The target was a bacterial CBS domain-containing protein.

Target sequence: MEEAMSIESILRQKGTDVTTIGPEANIKSAAGWLRAKNIGALVVTRGDTVLGLVSEREIVDAFSRYGEAAGSMRVKEIMPHGLTTVSPDESVTRVMRLMTHHRVRHLPVLRGGKLAGIVSIGDVVKYRLEELELETNVLRDAYSVSR

Starting minibinder sequence: SARYAGLSPRERRRAEAQDFQRRALQVAAEFGRAADDPEDLLDFVFDTLRDAVKDQFGDAVELDDGNAVSVPDGSGKALRLSRDTVRRVMRAAQ

Predicted complex (target, then binder):
């Protein structure tokens, strides 16, 4: 049976919890949340509106450029311009292409304009490895039990 | 699982490692087909696949100075995944 390879499947497996932060928060607080949650990126929101994403990369770049002053800068001052998001219906292949094209390791997932999750390139790799293993097991088991 | 039924412990480890390597290279090829320039994601793809090997095979894993990961089978290597091999597979898939 062929099932569409979509982000929905990844979200079902990994979960839909997303850590968010406001655009006015300082990046020292953002770094604290990344460490506390052991995650690589935060979704930047104002109320229900997704504004962007801030990752370890932006924080490291800020400290590289501004030194100690970076700690009091706000998330909105360092987060990437332009918002690239995906829907749960997007294929895994499409998401891989978006990540490579935009040089990003994370994408927010929106359903009907509302935040539904976050997907990372590591999630995609893990999902594909497990999906391929399951496909092999189903085929081999079917041949093994047939007489 | 029934996939490896009837194999000795050594034969099972070899088969599992060879199957895992095949899947890892297929994932690398999928990223290669999606990428404009595979070199941009090579380190991330390799590091993620290396970590997946370590998760699957644990203490059996041997690391080669950040450039390769291996699973031995006594007489050779049941799995060897190198950064160079991942690069070649990603490029060939374009």
């Amino acid at each position: 049976m062929e099932e569409a390879m979509s982000i929905e499947s990844i979200l079902r497996q990994k979960g839909t919890d997303v850590t968010t932060i406001g655009p006015e928060a300082n990046i020292k607080s953002a770094a604290g949340w990344l460490r506390a949650k052991n995650i690589g990126a935060l979704v930047v929101t104002r109320g229900d509106t997704v504004l962007g994403l801030v990752s370890e990369r932006e924080i490291v770049d800020a400290f590289s450029r501004y030194g100690e002053a970076a700690g009091s800068m706000r998330v909105k001052e360092i987060m990437p311009h332009g918002l690239t998001t995906v829907s749960p219906d997007e294929s895994v292949t499409r998401v891989m292409r978006l990540m490579t094209h935009h040089r990003v390791r994370h994408l927010p997932v929106l359903r009907g304009g509302k935040l539904a999750g976050i997907v990372s390139i590591g999630d995609v790799v893990k999902y594909r490895l497990e999906e391929l293993e399951l496909e092999t097991n189903v085929l081999r088991d079917a041949y093994s039990v047939s007489r | 699982s029934a996939r490896y039924a009837g194999l000795s412990p050594r034969e099972r480890r070899r088969a599992e490692a060879q199957d895992f390597q095949r899947r890892a290279l297929q994932v690398a090829a999928e990223f290669g087909r999606a990428a404009d320039d595979p070199e941009d994601l090579l380190d991330f793809v390799f590091d993620t696949l290396r970590d997946a090997v370590k998760d699957q095979f644990g203490d059996a894993v041997e690391l080669d100075d950040g450039n390769a990961v291996s699973v031995p089978d006594g007489s050779g290597k049941a799995l060897r995944l190198s950064r160079d091999t991942v690069r070649r597979v990603m490029r060939a898939a374009q």

All structures and all gains, losses and ties described here were computed, not measured.

## Candidate 1: F20V

With F20V introduced, binding was predicted to be greatly impaired relative to the starting design, which served as the reference. F20, in the binder's first helix, had rested against target L129, whereas valine made no lasting contact. New contacts from binder R23 to the backbone of target L129 and from binder T48 to target I121 did not compensate. Valine was probably too short to cover the hydrophobic leucine.

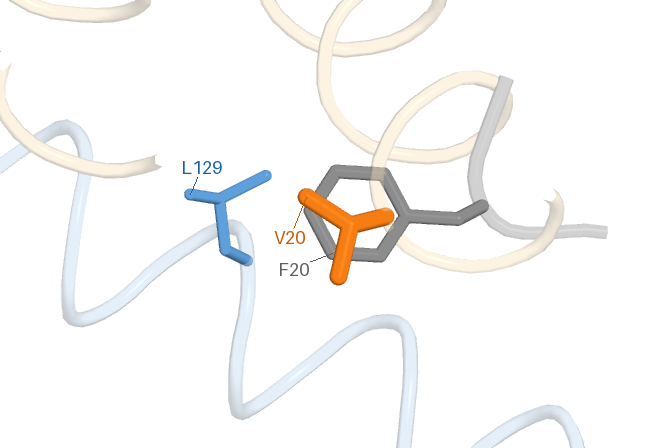
F20V, with the old side chain in gray, the new one in orange and target L129 in blue. Each close-up shows one of several predicted models, with close polar atoms joined by dashes; some don't hold up in repeat predictions, and the text doesn't count them.

## Candidate 2: F31V

For predicted binding, F31V was roughly neutral and was not kept. The first-helix phenylalanine had touched target M96, I121 and V125, of which valine retained only M96. Binder T48 and L49 gained contacts with target G122 and V125, respectively, perhaps offsetting the missing ring.

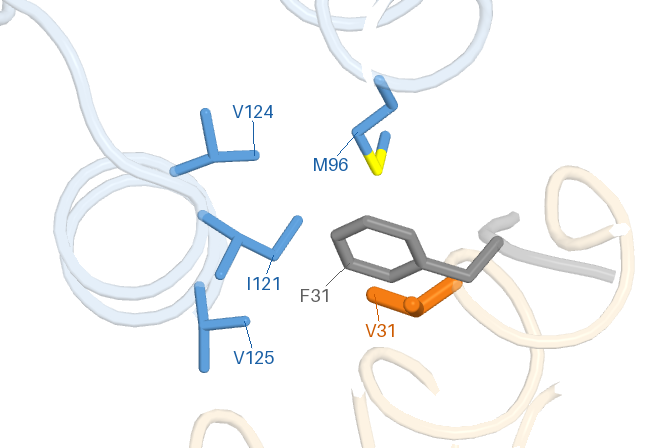
F31V with target M96, I121, V124 and V125.

## Candidate 3: R3Q

The R3Q variant was predicted to bind about as strongly as the reference, which was retained. Binder R3, in a loop, had lain against the likewise positive target R140. Glutamine removed that repulsion but only grazed target N137 and R140, so the two effects may have cancelled.

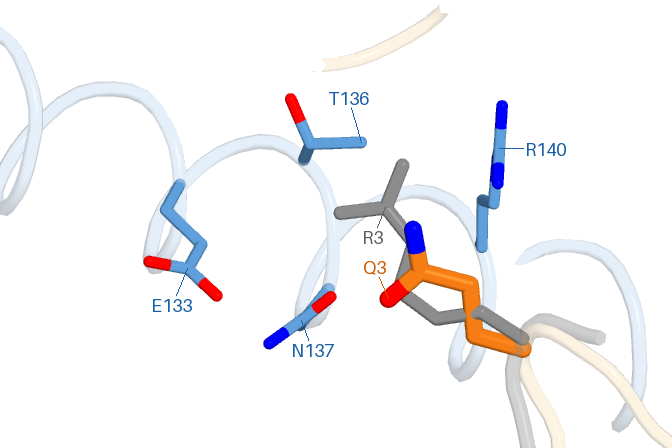
R3Q with target E133, T136, N137 and R140.

## Candidate 4: E30N and D40R

Introduced into the reference, E30N and D40R produced a loss in computed binding and were discarded. In the first helix, N30 lacked the glutamate's salt bridge to target R128 and touched target M96 instead. In the second, R40 replaced a salt bridge to target R103 with a contact between positive charges. Either electrostatic change could have been responsible.

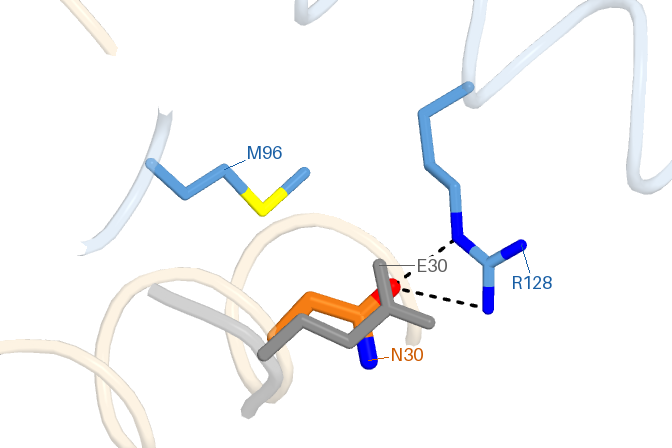
E30N with target M96 and R128.

## Candidate 5: D40E and L63D

When D40E and L63D were introduced, the prediction was essentially unchanged, and neither was adopted. The longer E40 preserved the salt bridge to target R103. Binder position 63, in a strand, made no persistent target contact as either leucine or aspartate.

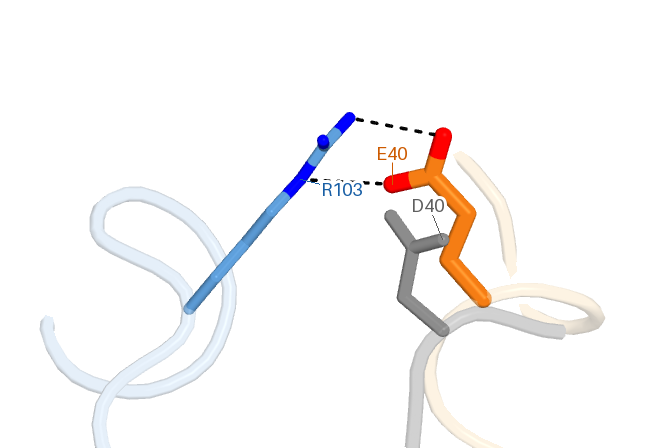
D40E with target R103.

## Candidate 6: D19E

In terms of modelled binding, D19E was about neutral and was set aside. D19, in the first helix, had only brushed target R140, and the longer glutamate formed a salt bridge with it. Binder T48 and L49 also gained contacts with target G122 and V125. The contacts did not explain why no benefit followed.

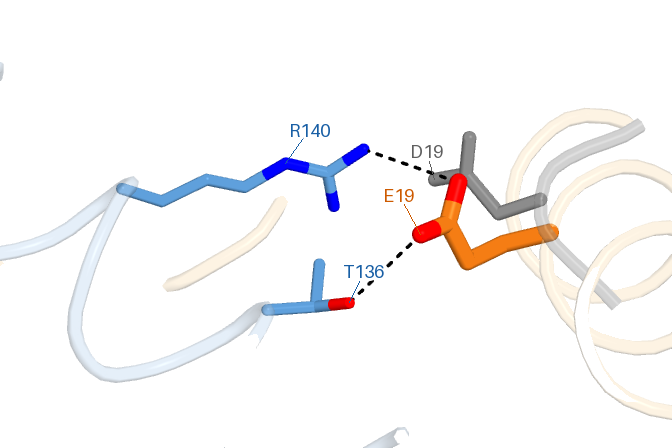
D19E with target T136 and R140.

## Candidate 7: R22M and R23E

The variant carrying R22M and R23E, both in the first helix, was predicted to bind far less strongly than the reference and was dropped. M22 lost a marginal contact with target T136, while binder D40 gained packing against target R103. E23 still lay against target L132 and E133, but now set a negative charge beside that glutamate. Repulsion was a plausible cause, although the mutations were not separated.

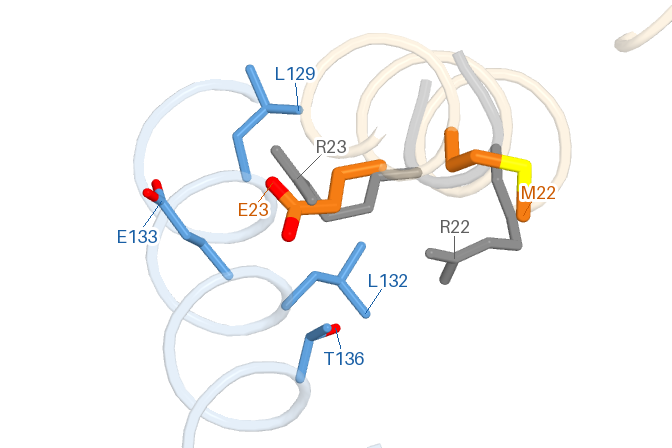
R22M and R23E with target L129, L132, E133 and T136.

## Candidate 8: L41T

Placed in the reference, L41T produced a gain in predicted binding, and this candidate became the new reference. Both leucine and threonine contacted target T100 from the second helix, and neighboring binder D40 now packed against target R103 in addition to forming its salt bridge. The smaller, more polar side chain may have let this end of the helix settle more favorably.

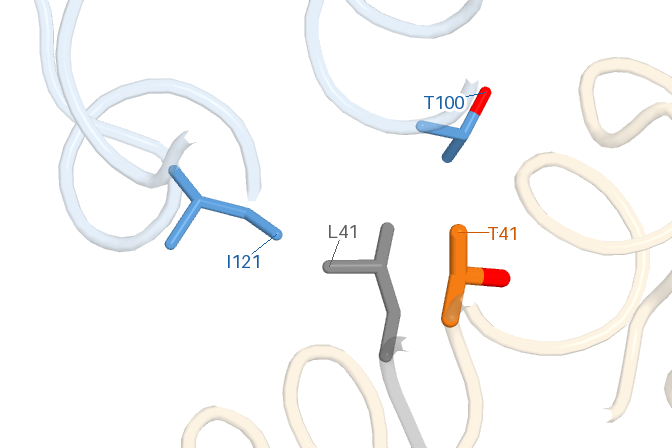
L41T with target T100 and I121.

## Candidate 9: A34L

With A34L introduced, the computed verdict was little change, and alanine was retained. Leucine met the same target residues, M96 and R97, from the end of the first helix. Binder E30 shifted its packing from target M96 to R128, and binder A35 lost contact with target T100. The extra bulk appeared to rearrange contacts without improving them.

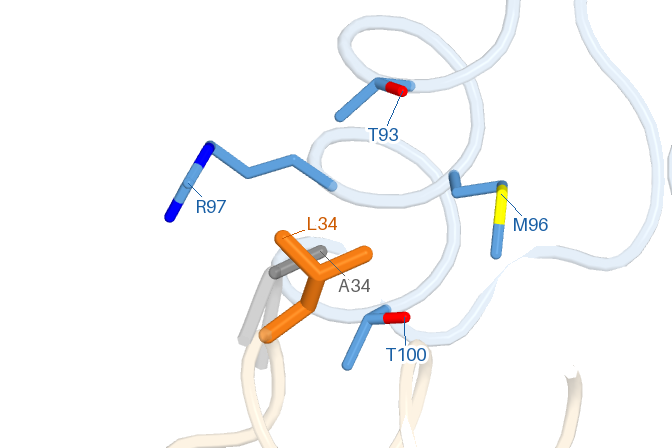
A34L with target T93, M96, R97 and T100.

## Candidate 10: D40P

As far as predicted binding went, D40P was approximately neutral and was not carried forward. Proline stayed against target R103 but could not form the salt bridge, while binder F31 and T41 gained contacts with target V124 and I121, respectively. The bridge therefore seemed dispensable, or at least replaceable by packing.

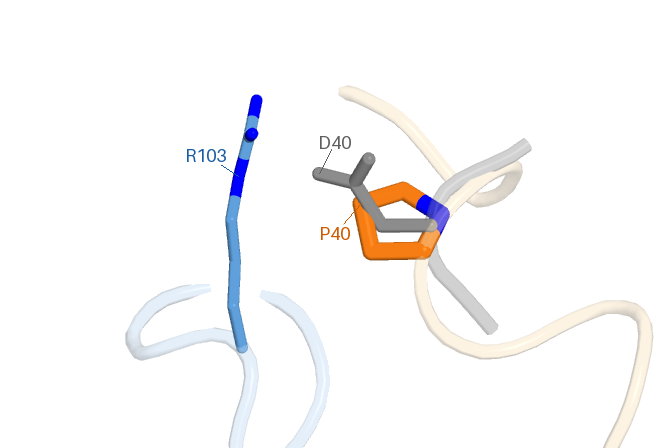
D40P with target R103, the old binder superimposed on the new pose.

## Candidate 11: E30N and L49R

The variant with E30N and L49R was expected to bind far more weakly than the reference and was rejected. It could not be placed reliably on the target, so its contacts were unknown. E30N removed the charge that had paired with target R128, and L49R put a long, charged side chain in the second helix where leucine had skimmed the hydrophobic target V125. Either or both may have mattered.

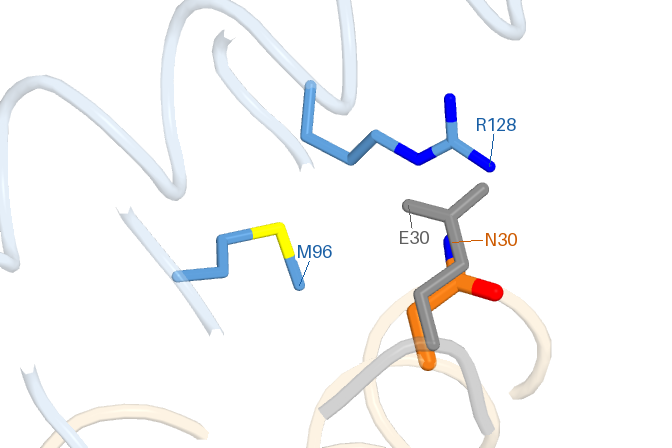
E30N with target M96 and R128.

## Candidate 12: R23L

Introduced alone, R23L produced a loss in modelled binding, and the reference stood. Leucine touched target L132 and E133 just as arginine had, so the contacts offered no direct explanation. The site may prefer a larger side chain with a hydrogen-bond donor.

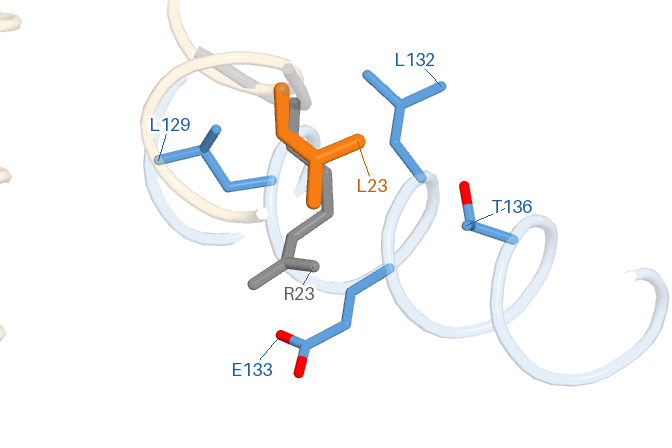
R23L with target L129, L132, E133 and T136.

## Candidate 13: V27S and D40F

When V27S and D40F were introduced, the prediction was a large impairment, and both were discarded. V27 had nestled against target V125, R128 and L129 from the first helix, but the small, polar serine scarcely reached them. F40 exchanged the salt bridge for packing against target R103, V104 and R105. Gains elsewhere, including a salt bridge from binder R23 to target E133, did not compensate. Since D40P had tolerated losing the R103 bridge, poor filling at position 27 seemed the likelier cause, though phenylalanine's bulk could not be excluded.

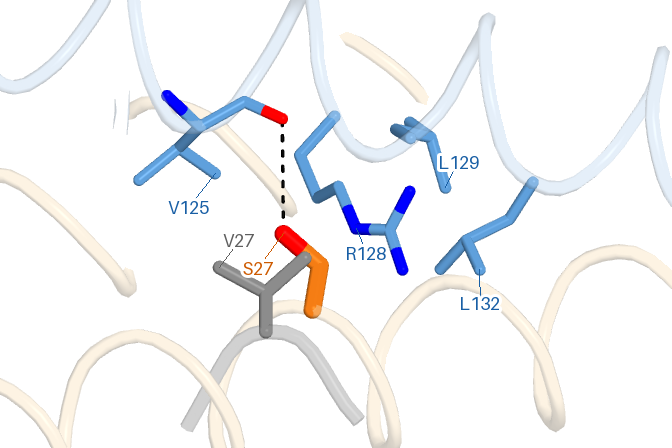
V27S with target V125, R128, L129 and L132.

## Candidate 14: F31Y and A34P

For computed binding, F31Y with A34P was strongly detrimental and was not kept. Y31 retained target M96 and I121 and hydrogen-bonded to T100, but lost V125. P34 lost target M96 and R97, and binder A35 and T41 no longer lay against target T100. Proline may have distorted the helix end, or the tyrosine hydroxyl may have shifted the ring off its hydrophobic patch.

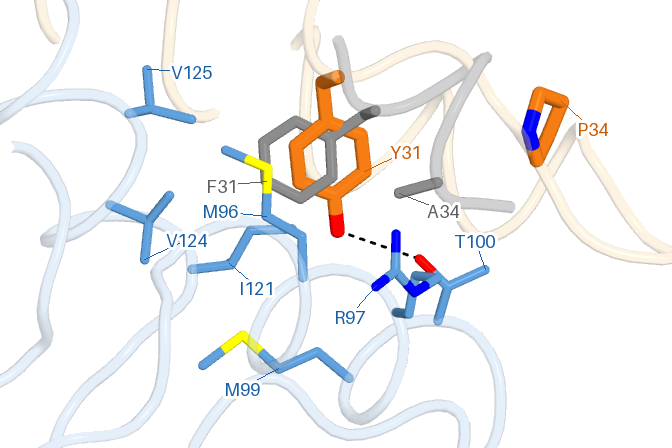
F31Y and A34P with target M96, R97, M99, T100, I121, V124 and V125.

## Candidate 15: R23W and F44D

Added to the reference, R23W and F44D produced a gain in predicted binding, and both were carried forward. W23 kept the contacts with target L132 and E133 and extended to T136, with which it formed a hydrogen bond. In the second helix, F44 had lain against target R103 and R105, whereas D44 formed a salt bridge with R105. Binder F31 also gained contact with target V124. Both mutations suited their surroundings chemically, but neither could be credited alone.

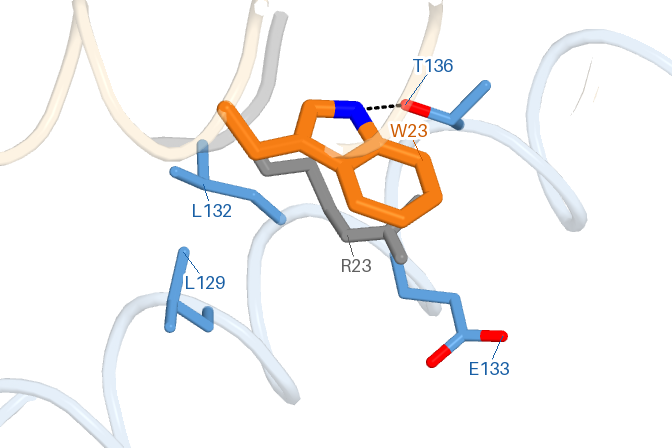
R23W with target L129, L132, E133 and T136.

## Candidate 16: W23R and D40P

The variant combining W23R and D40P was predicted to bind less strongly than the new reference, which was retained. R23 lost the packing and hydrogen bond with target T136, P40 lost the salt bridge to target R103, and binder F20 came away from target L129. New second-helix contacts with target I121 and G122 did not make up the difference. Because D40P had been neutral in an earlier background, the result suggested a contribution from tryptophan without proving it.

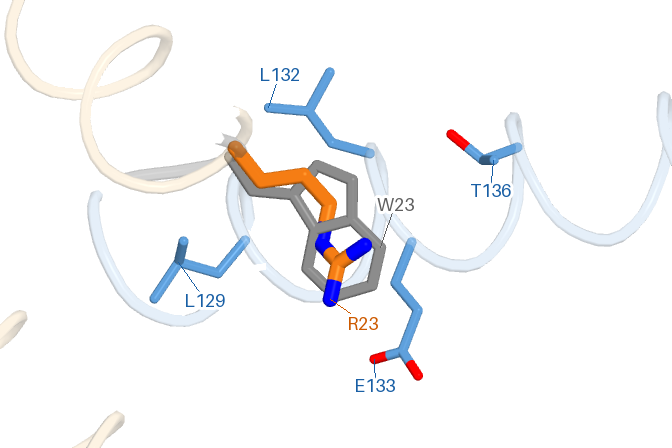
W23R with target L129, L132, E133 and T136.

## Final design and target preferences

The best design was candidate 15, which carried R23W, L41T and F44D and was predicted, with a confidently modelled interface, to bind far better than the start.

Final sequence: SARYAGLSPRERRRAEAQDFQRWALQVAAEFGRAADDPEDTLDDVFDTLRDAVKDQFGDAVELDDGNAVSVPDGSGKALRLSRDTVRRVMRAAQ

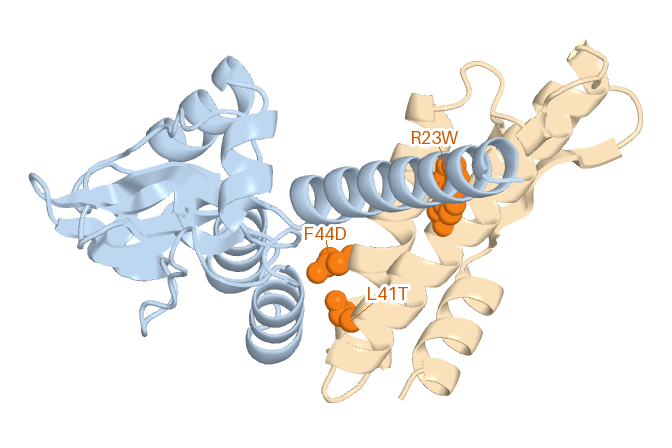
The final complex, with the target in pale blue, the binder in pale orange and side chains differing from the start as orange spheres.

The predictions favored a first helix that covered the target's hydrophobic surface, with F20 on target L129 and V27 against target V125 and L129. At binder position 23 they favored tryptophan, which combined a broad surface with a hydrogen bond to target T136. In the second helix, they preferred threonine to leucine at position 41, beside target T100. Acidic binder residues faced target arginines, E30 with R128, D44 with R105 and D40 with R103, although the last bridge could be spared. Support for W23, V27, E30 and D44 came only from paired mutations.

The predictions tolerated valine at binder position 31 and leucine at 34, and gave no reward for adjusting charges near target R140. They disfavored valine at binder position 20 and leucine at 23. Less directly, they argued against an acid at 23, serine at 27, asparagine at 30, arginine at 40 or 49, and tyrosine at 31 combined with proline at 34.